# Reading a nanobody interface around a loop tryptophan

A tryptophan in a loop is the landmark of this site, flanked by helices bearing aromatic and charged side chains. The target is an HD domain-containing protein from Clupeocephala, possibly a single domain of it.

Target sequence: MKRLQVEHAPHCSHEAKLVKLADKLYNLRDLNRCTPVGWTAERVQDYFIWASEVVKGLRGTNPALEEKLDQLFQQRNVHI

Starting nanobody (VHH): QVQLVESGGSLVQPGGSLRLSCAASGRTDSIYTMGWFRQAPGKEREFVAAILRSLGFTNYADSAKGRFTLSRDNTKNTVYLQMNSLKPDDTAVYYCAASRSIGGVDDESRVDYWGQGTQVTVSS

Folding the sequences together gives this model.
Amino acid sequence: MKRLQVEHAPHCSHEAKLVKLADKLYNLRDLNRCTPVGWTAERVQDYFIWASEVVKGLRGTNPALEEKLDQLFQQRNVHI
Amino acid sequence: QVQLVESGGSLVQPGGSLRLSCAASGRTDSIYTMGWFRQAPGKEREFVAAILRSLGFTNYADSAKGRFTLSRDNTKNTVYLQMNSLKPDDTAVYYCAASRSIGGVDDESRVDYWGQGTQVTVSS
């Protein structure tokens, strides 16, 4: 699953890329607001790193969404 | 737009094992978390286990820890609940749950999609 999302991100339609960006933004904000039960800080960080790799495949789709995502990655010290 | 189909529910003796399956179909690329709840007669539905599809992180209710194992097959959009050392108290309808949120299935209010349920009965 995780590897498939990263590999597929650059090959989908513009509309699908917009949905993927919005989904990542929603999930990362939710993760910052409330850590899921049983998750460690390491799991949270691993998720942010994985999400940044998926977003790399979606660059050029929507600057506003990408900027908001980059702020979240920067807050977590994730290389973008 | 997402359909969840459970299978594997059965009658089993105390101490036995059972494996439940839940296959997701439809627009599954927006489903980040899958898991299981159960509802015993006269009780409220309760969380059993959840797995993050992307990274495979799992969480278990205290009643399931050490006895149940949740796993996934990403190529089939399917999750499996291996239940060992079954007790009469495990008798319930088991529901597959899926969420568009990372932590969504550990809280019933955040579940976006439910299966119809599969009956597990533990009795001698």
């Amino acid at each position: 699953m995780k590897r498939l999302q990263v590999e597929h991100a650059p090959h989908c339609s513009h509309e699908a890329k917009l949905v993927k960006l919005a989904d990542k933004l929603y999930n990362l904000r939710d993760l910052n607001r409330c850590t899921p039960v049983g998750w460690t800080a390491e799991r949270v960080q691993d998720y942010f790193i994985w999400a940044s790799e998926v977003v790399k495949g979606l660059r050029g789709t929507n600057p506003a969404l990408e900027e908001k995502l980059d702020q979240l990655f920067q807050q977590r010290n994730v290389h973008i | 737009q997402v359909q969840l189909v459970e299978s594997g529910g059965s009658l089993v003796q105390p101490g036995g094992s059972l494996r439940l399956s839940c296959a997701a179909s439809g627009r599954t690329d927006s489903i980040y978390t899958m898991g299981w709840f159960r509802q015993a007669p006269g009780k409220e539905r309760e969380f059993v286990a959840a797995i993050l599809r992307s990274l495979g992180f799992t969480n278990y209710a205290d009643s399931a820890k050490g006895r149940f194992t949740l796993s996934r097959d990403n190529t089939k959009n399917t999750v499996y609940l291996q239940m060992n050392s079954l007790k009469p108290d495990d008798t319930a309808v088991y529901y597959c749950a899926a969420s568009r949120s990372i932590g969504g299935v550990d809280d019933e209010s955040r579940v976006d999609y439910w299966g119809q349920g599969t009956q597990v009965t533990v009795s001698s």

Both chains are numbered sequentially, without an antibody numbering scheme. All structures and binding effects here are computed, not measured. Each design alters the baseline, the best nanobody so far, so every replacement belongs to the binder.

## The polar face of the helices

Y32E+S101Y changes a CDR1 tyrosine that hydrogen-bonds to target D23 and rests on N27, and a CDR3 serine with no steady contact. The pair is expected to help and becomes the baseline. E32 forms a salt bridge with target K24 and a hydrogen bond to Y47, while Y101 lies against target Y26. Charge pairing and aromatic packing could both contribute.

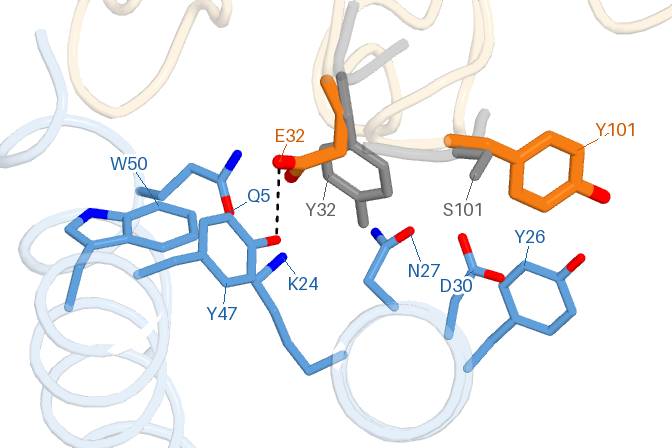
Y32E+S101Y near target K24, Y26 and Y47, with old side chains gray, new ones orange and target residues blue. Here and below, any dashes link polar atoms that lie close in one sampled model; the text goes by what most predictions agree on, which may be fewer bonds.

T58N+R100K alters residues whose backbones hydrogen-bond to target R43 and N27, respectively. Predicted binding is about the same, and the baseline stays. Both bonds survive, as backbone bonds often do when side chains change.

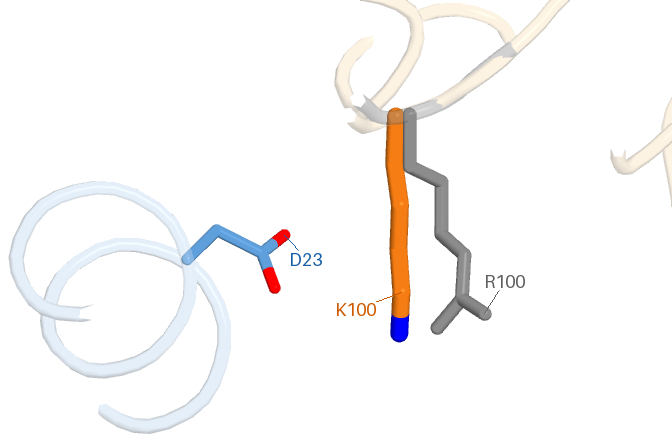
R100K beside target D23.

E32Y+R100H replaces the glutamate paired with target K24 and the arginine bonded to N27. This design is predicted to bind more weakly and is dropped. Y32 rests on N27 without the salt bridge, and H100 only grazes N27. Either loss might be responsible.

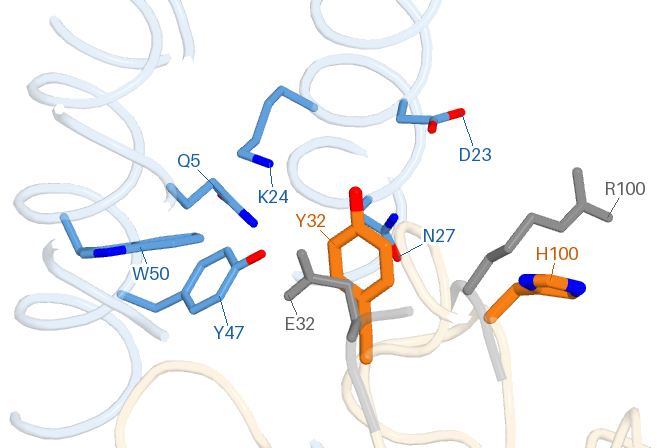
E32Y+R100H near target D23, K24, N27 and Y47.

## CDR2 and the aromatic patch

In S30D+S54V+L55Y+Y101F, binder S30 barely reaches target D23, S54 meets K2 and W50, L55 lies against K2, D46, Y47 and W50, and Y101 touches Y26. The set is predicted to diminish binding sharply and is discarded. No reliable pose emerges, so contacts cannot identify the cause.

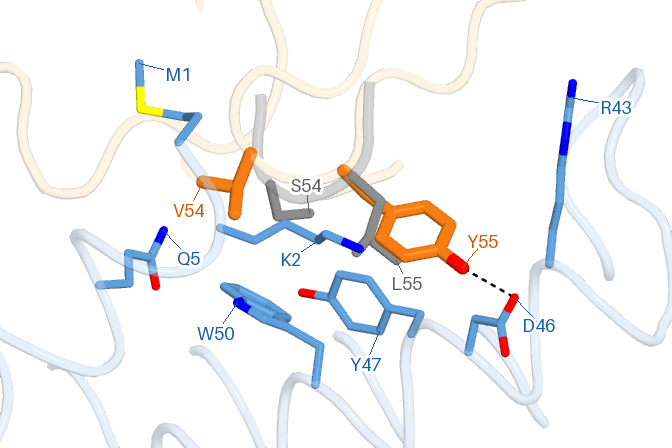
L55Y and S54V near target K2, D46, Y47 and W50.

E32Y+F57Y+I102S+R110K changes the partner of target K24, a phenylalanine on W39 and R43, an isoleucine among N27, L31, W39 and Y47, and an arginine paired with D30. It is expected to hurt greatly and is not kept. The pose is uncertain. Putting polar serine in a largely hydrophobic pocket is one plausible cost among several.

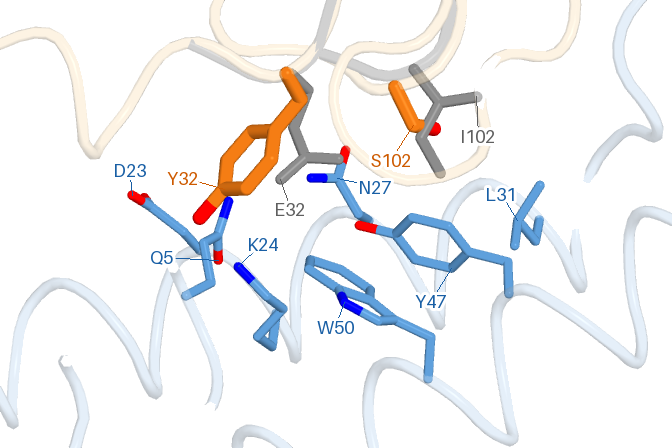
I102S and E32Y overlaid on the baseline pose, near target K24, N27, L31 and Y47.

S54M+F57D replaces the serine at target K2 and W50 and the ring on W39 and R43. Much weaker binding is predicted, so the baseline stands. There is no trustworthy pose. Aspartate could in principle pair with R43, but offers little surface to cover W39.

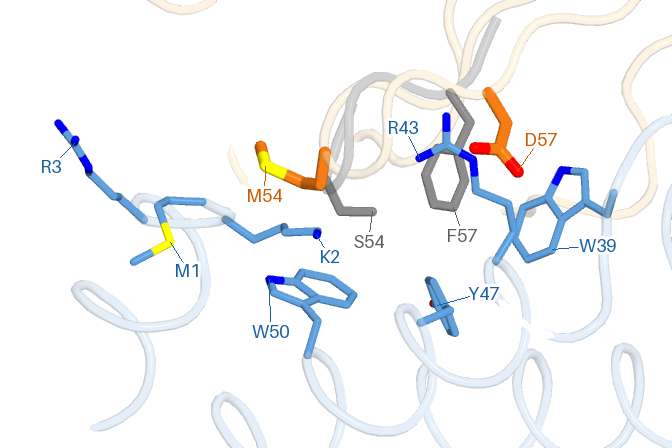
S54M+F57D near target K2, W39, R43 and W50.

E32L+L55Y alters the glutamate at target K24 and Y47 and the leucine against K2, D46, Y47 and W50. This too is expected to hurt badly and is set aside. The model finds no dependable pose. Leucine cannot form the salt bridge, and tyrosine may crowd position 55, but neither is tested alone.

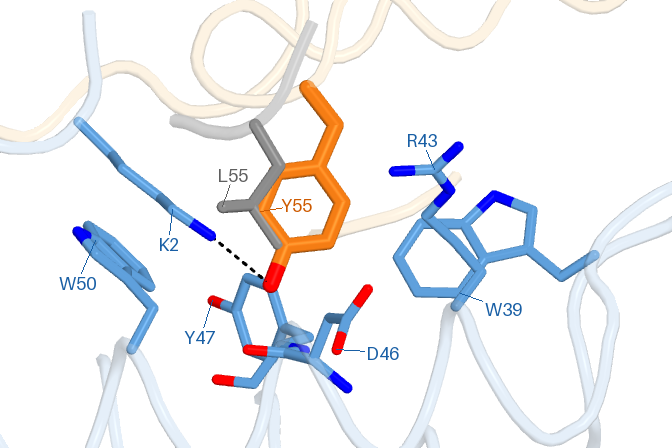
L55Y near target K2, D46, Y47 and W50.

F57N changes only the ring lying on target W39 and R43. It is predicted to bind far more weakly and is dropped. Although no pose is convincing, the single replacement suggests that this spot needs a broad nonpolar surface.

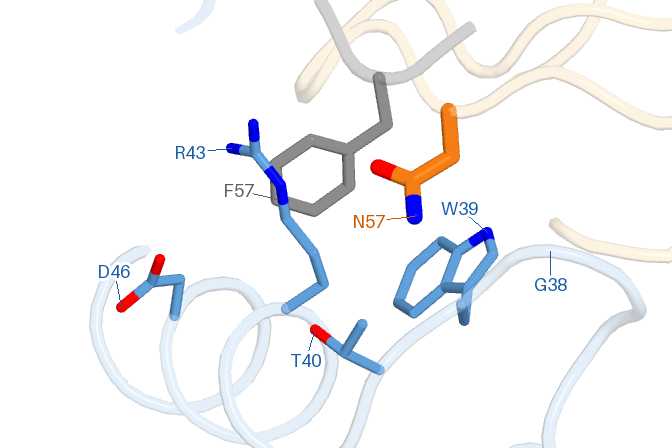
F57N beside target W39, R43 and D46.

F57W replaces that same ring on target W39 and R43. It is predicted to boost binding and joins the baseline. W57 keeps both partners and reaches D46 and Y47, while binder F47 and N59 settle against target V37 and W39. The wider indole probably fills the patch better, even though E32 loses its hold on Y47.

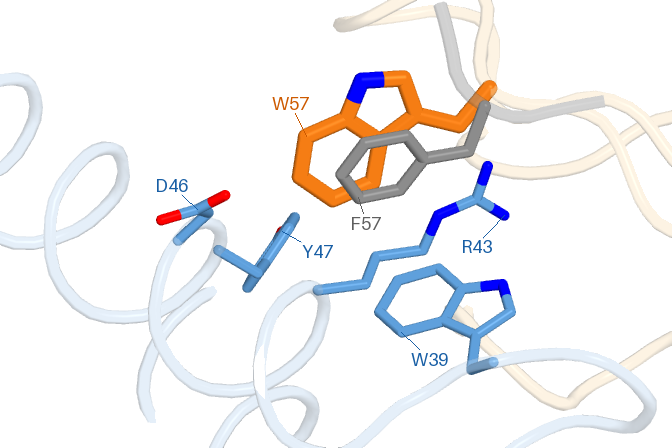
F57W among target W39, R43, D46 and Y47.

## The target loop and the pocket beside it

N59I+G103L changes an asparagine that touches target W39 and hydrogen-bonds to the V37 backbone, and a glycine that skims D30 and P36. The pair is expected to hurt and is not adopted. L103 gains contact with target D30, C34 and P36, but I59 hardly reaches V37, and binder W57 and T58 lose interactions with Y47 and R43. The CDR2 losses may outweigh the gain.

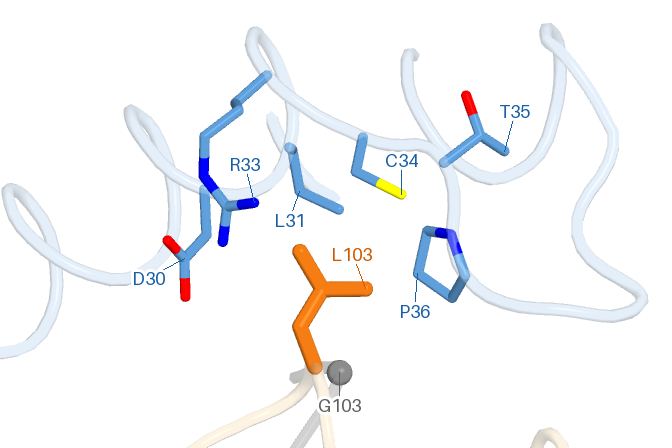
G103L near target D30, C34 and P36.

N59Y+D106T replaces two residues that hydrogen-bond to the backbone of target V37. Little change in binding is predicted, and the baseline remains. Both bonds go, but Y59 lies against G38 and W39, and T106 still touches V37. Packing may compensate, so these bonds appear dispensable.

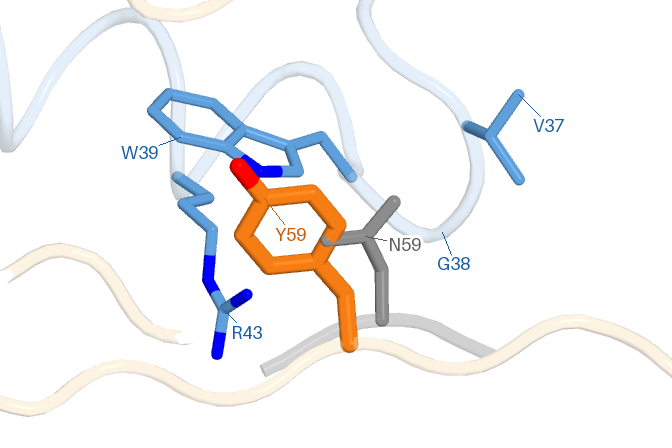
N59Y beside target V37, G38 and W39.

L52F+I102L alters a leucine on target W39 and Y47 and the isoleucine among N27, L31, W39 and Y47. The design is predicted to bind much more weakly and is rejected. L102 keeps the isoleucine's contacts, whereas F52 loses Y47 and binder N59 leaves W39. An oversized ring at 52 is the likelier cause, though unproven.

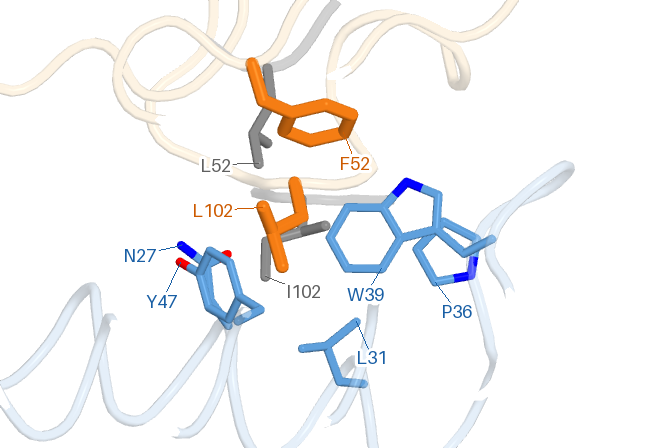
I102L+L52F near target N27, L31, W39 and Y47.

S54P changes a serine that now simply rests on target W50. It is expected to make little difference and is not retained. Proline touches W50 too, suggesting that the hydroxyl is unnecessary.

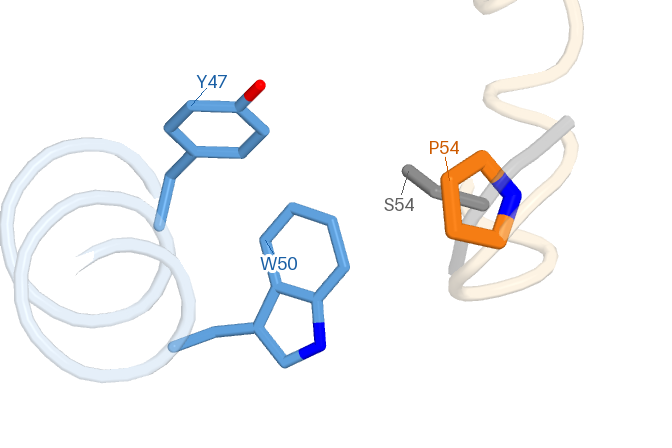
S54P beside target Y47 and W50.

I102V shortens the side chain among target N27, L31, W39 and Y47. Predicted binding holds roughly steady, leaving the baseline as it is. Valine loses L31 but keeps the other partners and the backbone bond to N27, so the pocket seems to tolerate a smaller aliphatic group.

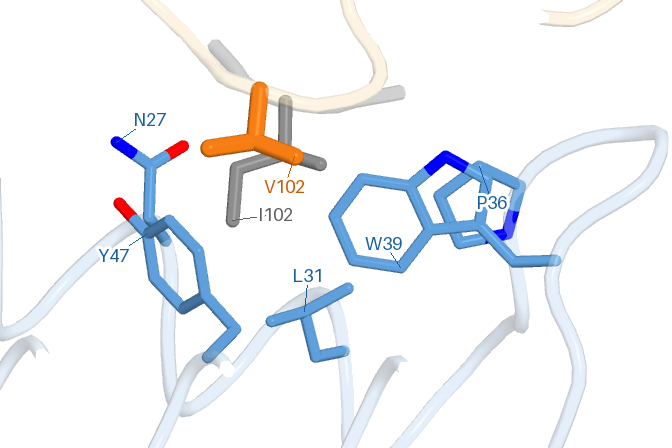
I102V among target N27, L31, W39 and Y47.

G103D replaces the glycine that skims target D30 and P36. A steep fall in binding is predicted, and the design is discarded. The new carboxylate sits close to D30, and binder N59 and I102 both lose W39. Repulsion between like charges probably unsettles the neighbouring packing.

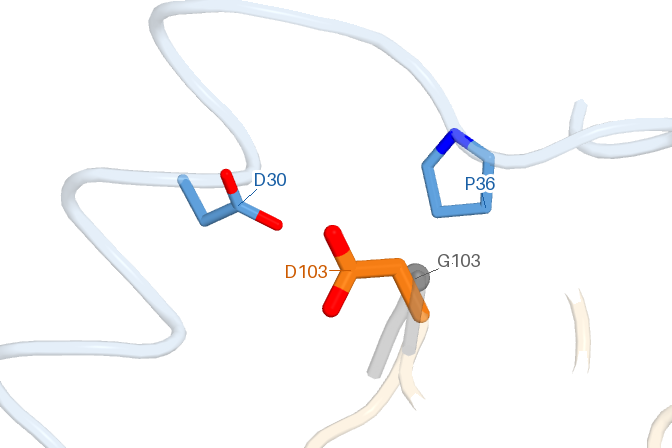
G103D beside target D30 and P36.

## Where CDR2 and CDR3 meet

W57Y replaces the indole spanning target W39, R43, D46 and Y47. It is expected to hurt, so tryptophan stays. Tyrosine touches R43 and hydrogen-bonds to D46 but gives up W39 and Y47. The new bond apparently cannot repay the lost aromatic contact.

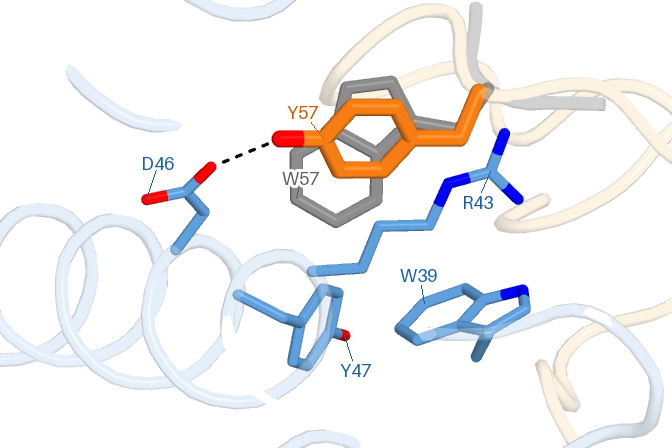
W57Y among target W39, R43, D46 and Y47.

I31L+S54P+I102L+G103L changes a CDR1 residue with no steady contact, the serine on target W50, the pocket isoleucine, and the glycine near D30 and P36. It is predicted to bind far more tightly and becomes the baseline. Binder L31 still has no steady partner, P54 and L102 keep their predecessors' contacts, and L103 just brushes P36. Elsewhere, E32 engages target K24 and Y47, and R100 lies against D23.

The local contacts do not explain so large a gain, and no single replacement earns the credit. The loops may settle differently as a group. I102L and G103L each appeared earlier in designs predicted to bind more weakly, so a combination's outcome is no verdict on its parts.

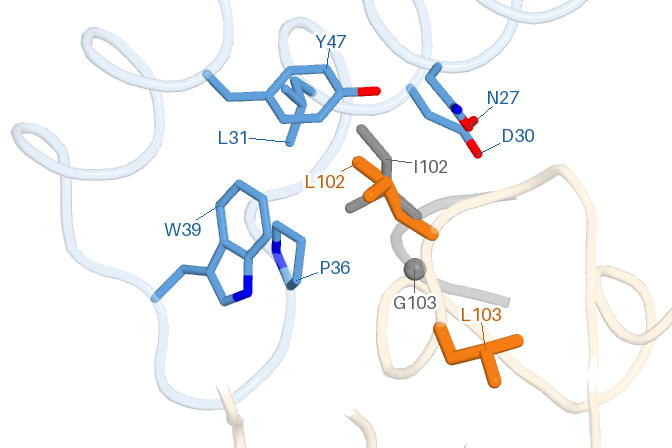
I102L and G103L near target N27, L31, P36, W39 and Y47.

L52R replaces the leucine resting on target Y47. It is predicted to diminish binding greatly and is not kept. The pose shifts, R52 only grazes W39, and binder L55, T58 and N59 lose interactions with W50, R43 and W39. A long, charged side chain probably fits poorly beside these aromatic rings.

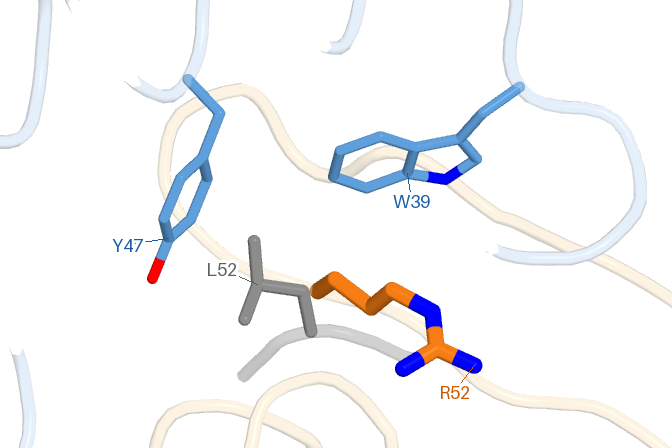
L52R beside target W39 and Y47.

## The whole interface

The best design overall carries I31L+Y32E+S54P+F57W+S101Y+I102L+G103L. It is predicted to bind far more tightly than the start, with a confidently modelled interface.

Final nanobody: QVQLVESGGSLVQPGGSLRLSCAASGRTDSLETMGWFRQAPGKEREFVAAILRPLGWTNYADSAKGRFTLSRDNTKNTVYLQMNSLKPDDTAVYYCAASRYLLGVDDESRVDYWGQGTQVTVSS

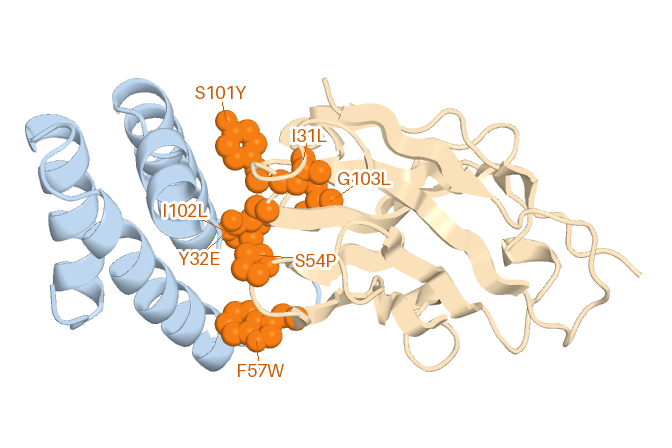
The final complex, with the target pale blue, the binder pale orange and side chains that differ from the start as orange spheres.

The predictions favor nonpolar cover over target W39 and Y47. On the binder, that means a large aromatic at 57, preferably tryptophan, leucine at 52, and an aliphatic residue at 102, whose backbone also bonds to target N27. Binder P54 and L55 cover target W50, while N59 meets the target loop, where tyrosine also seems tolerated.

Around this core, the favored design matches charges: binder E32 with target K24, R100 with D23, D106 with R33, and R110 with D30. Binder Y101 adds packing against target Y26.

The predictions argue against a small polar residue at binder position 57, arginine at 52, and an acid at 103 beside target D30. Phenylalanine at 52, tyrosine at 55, serine at 102 and giving up E32 also look unfavorable, though that evidence comes only from combined replacements.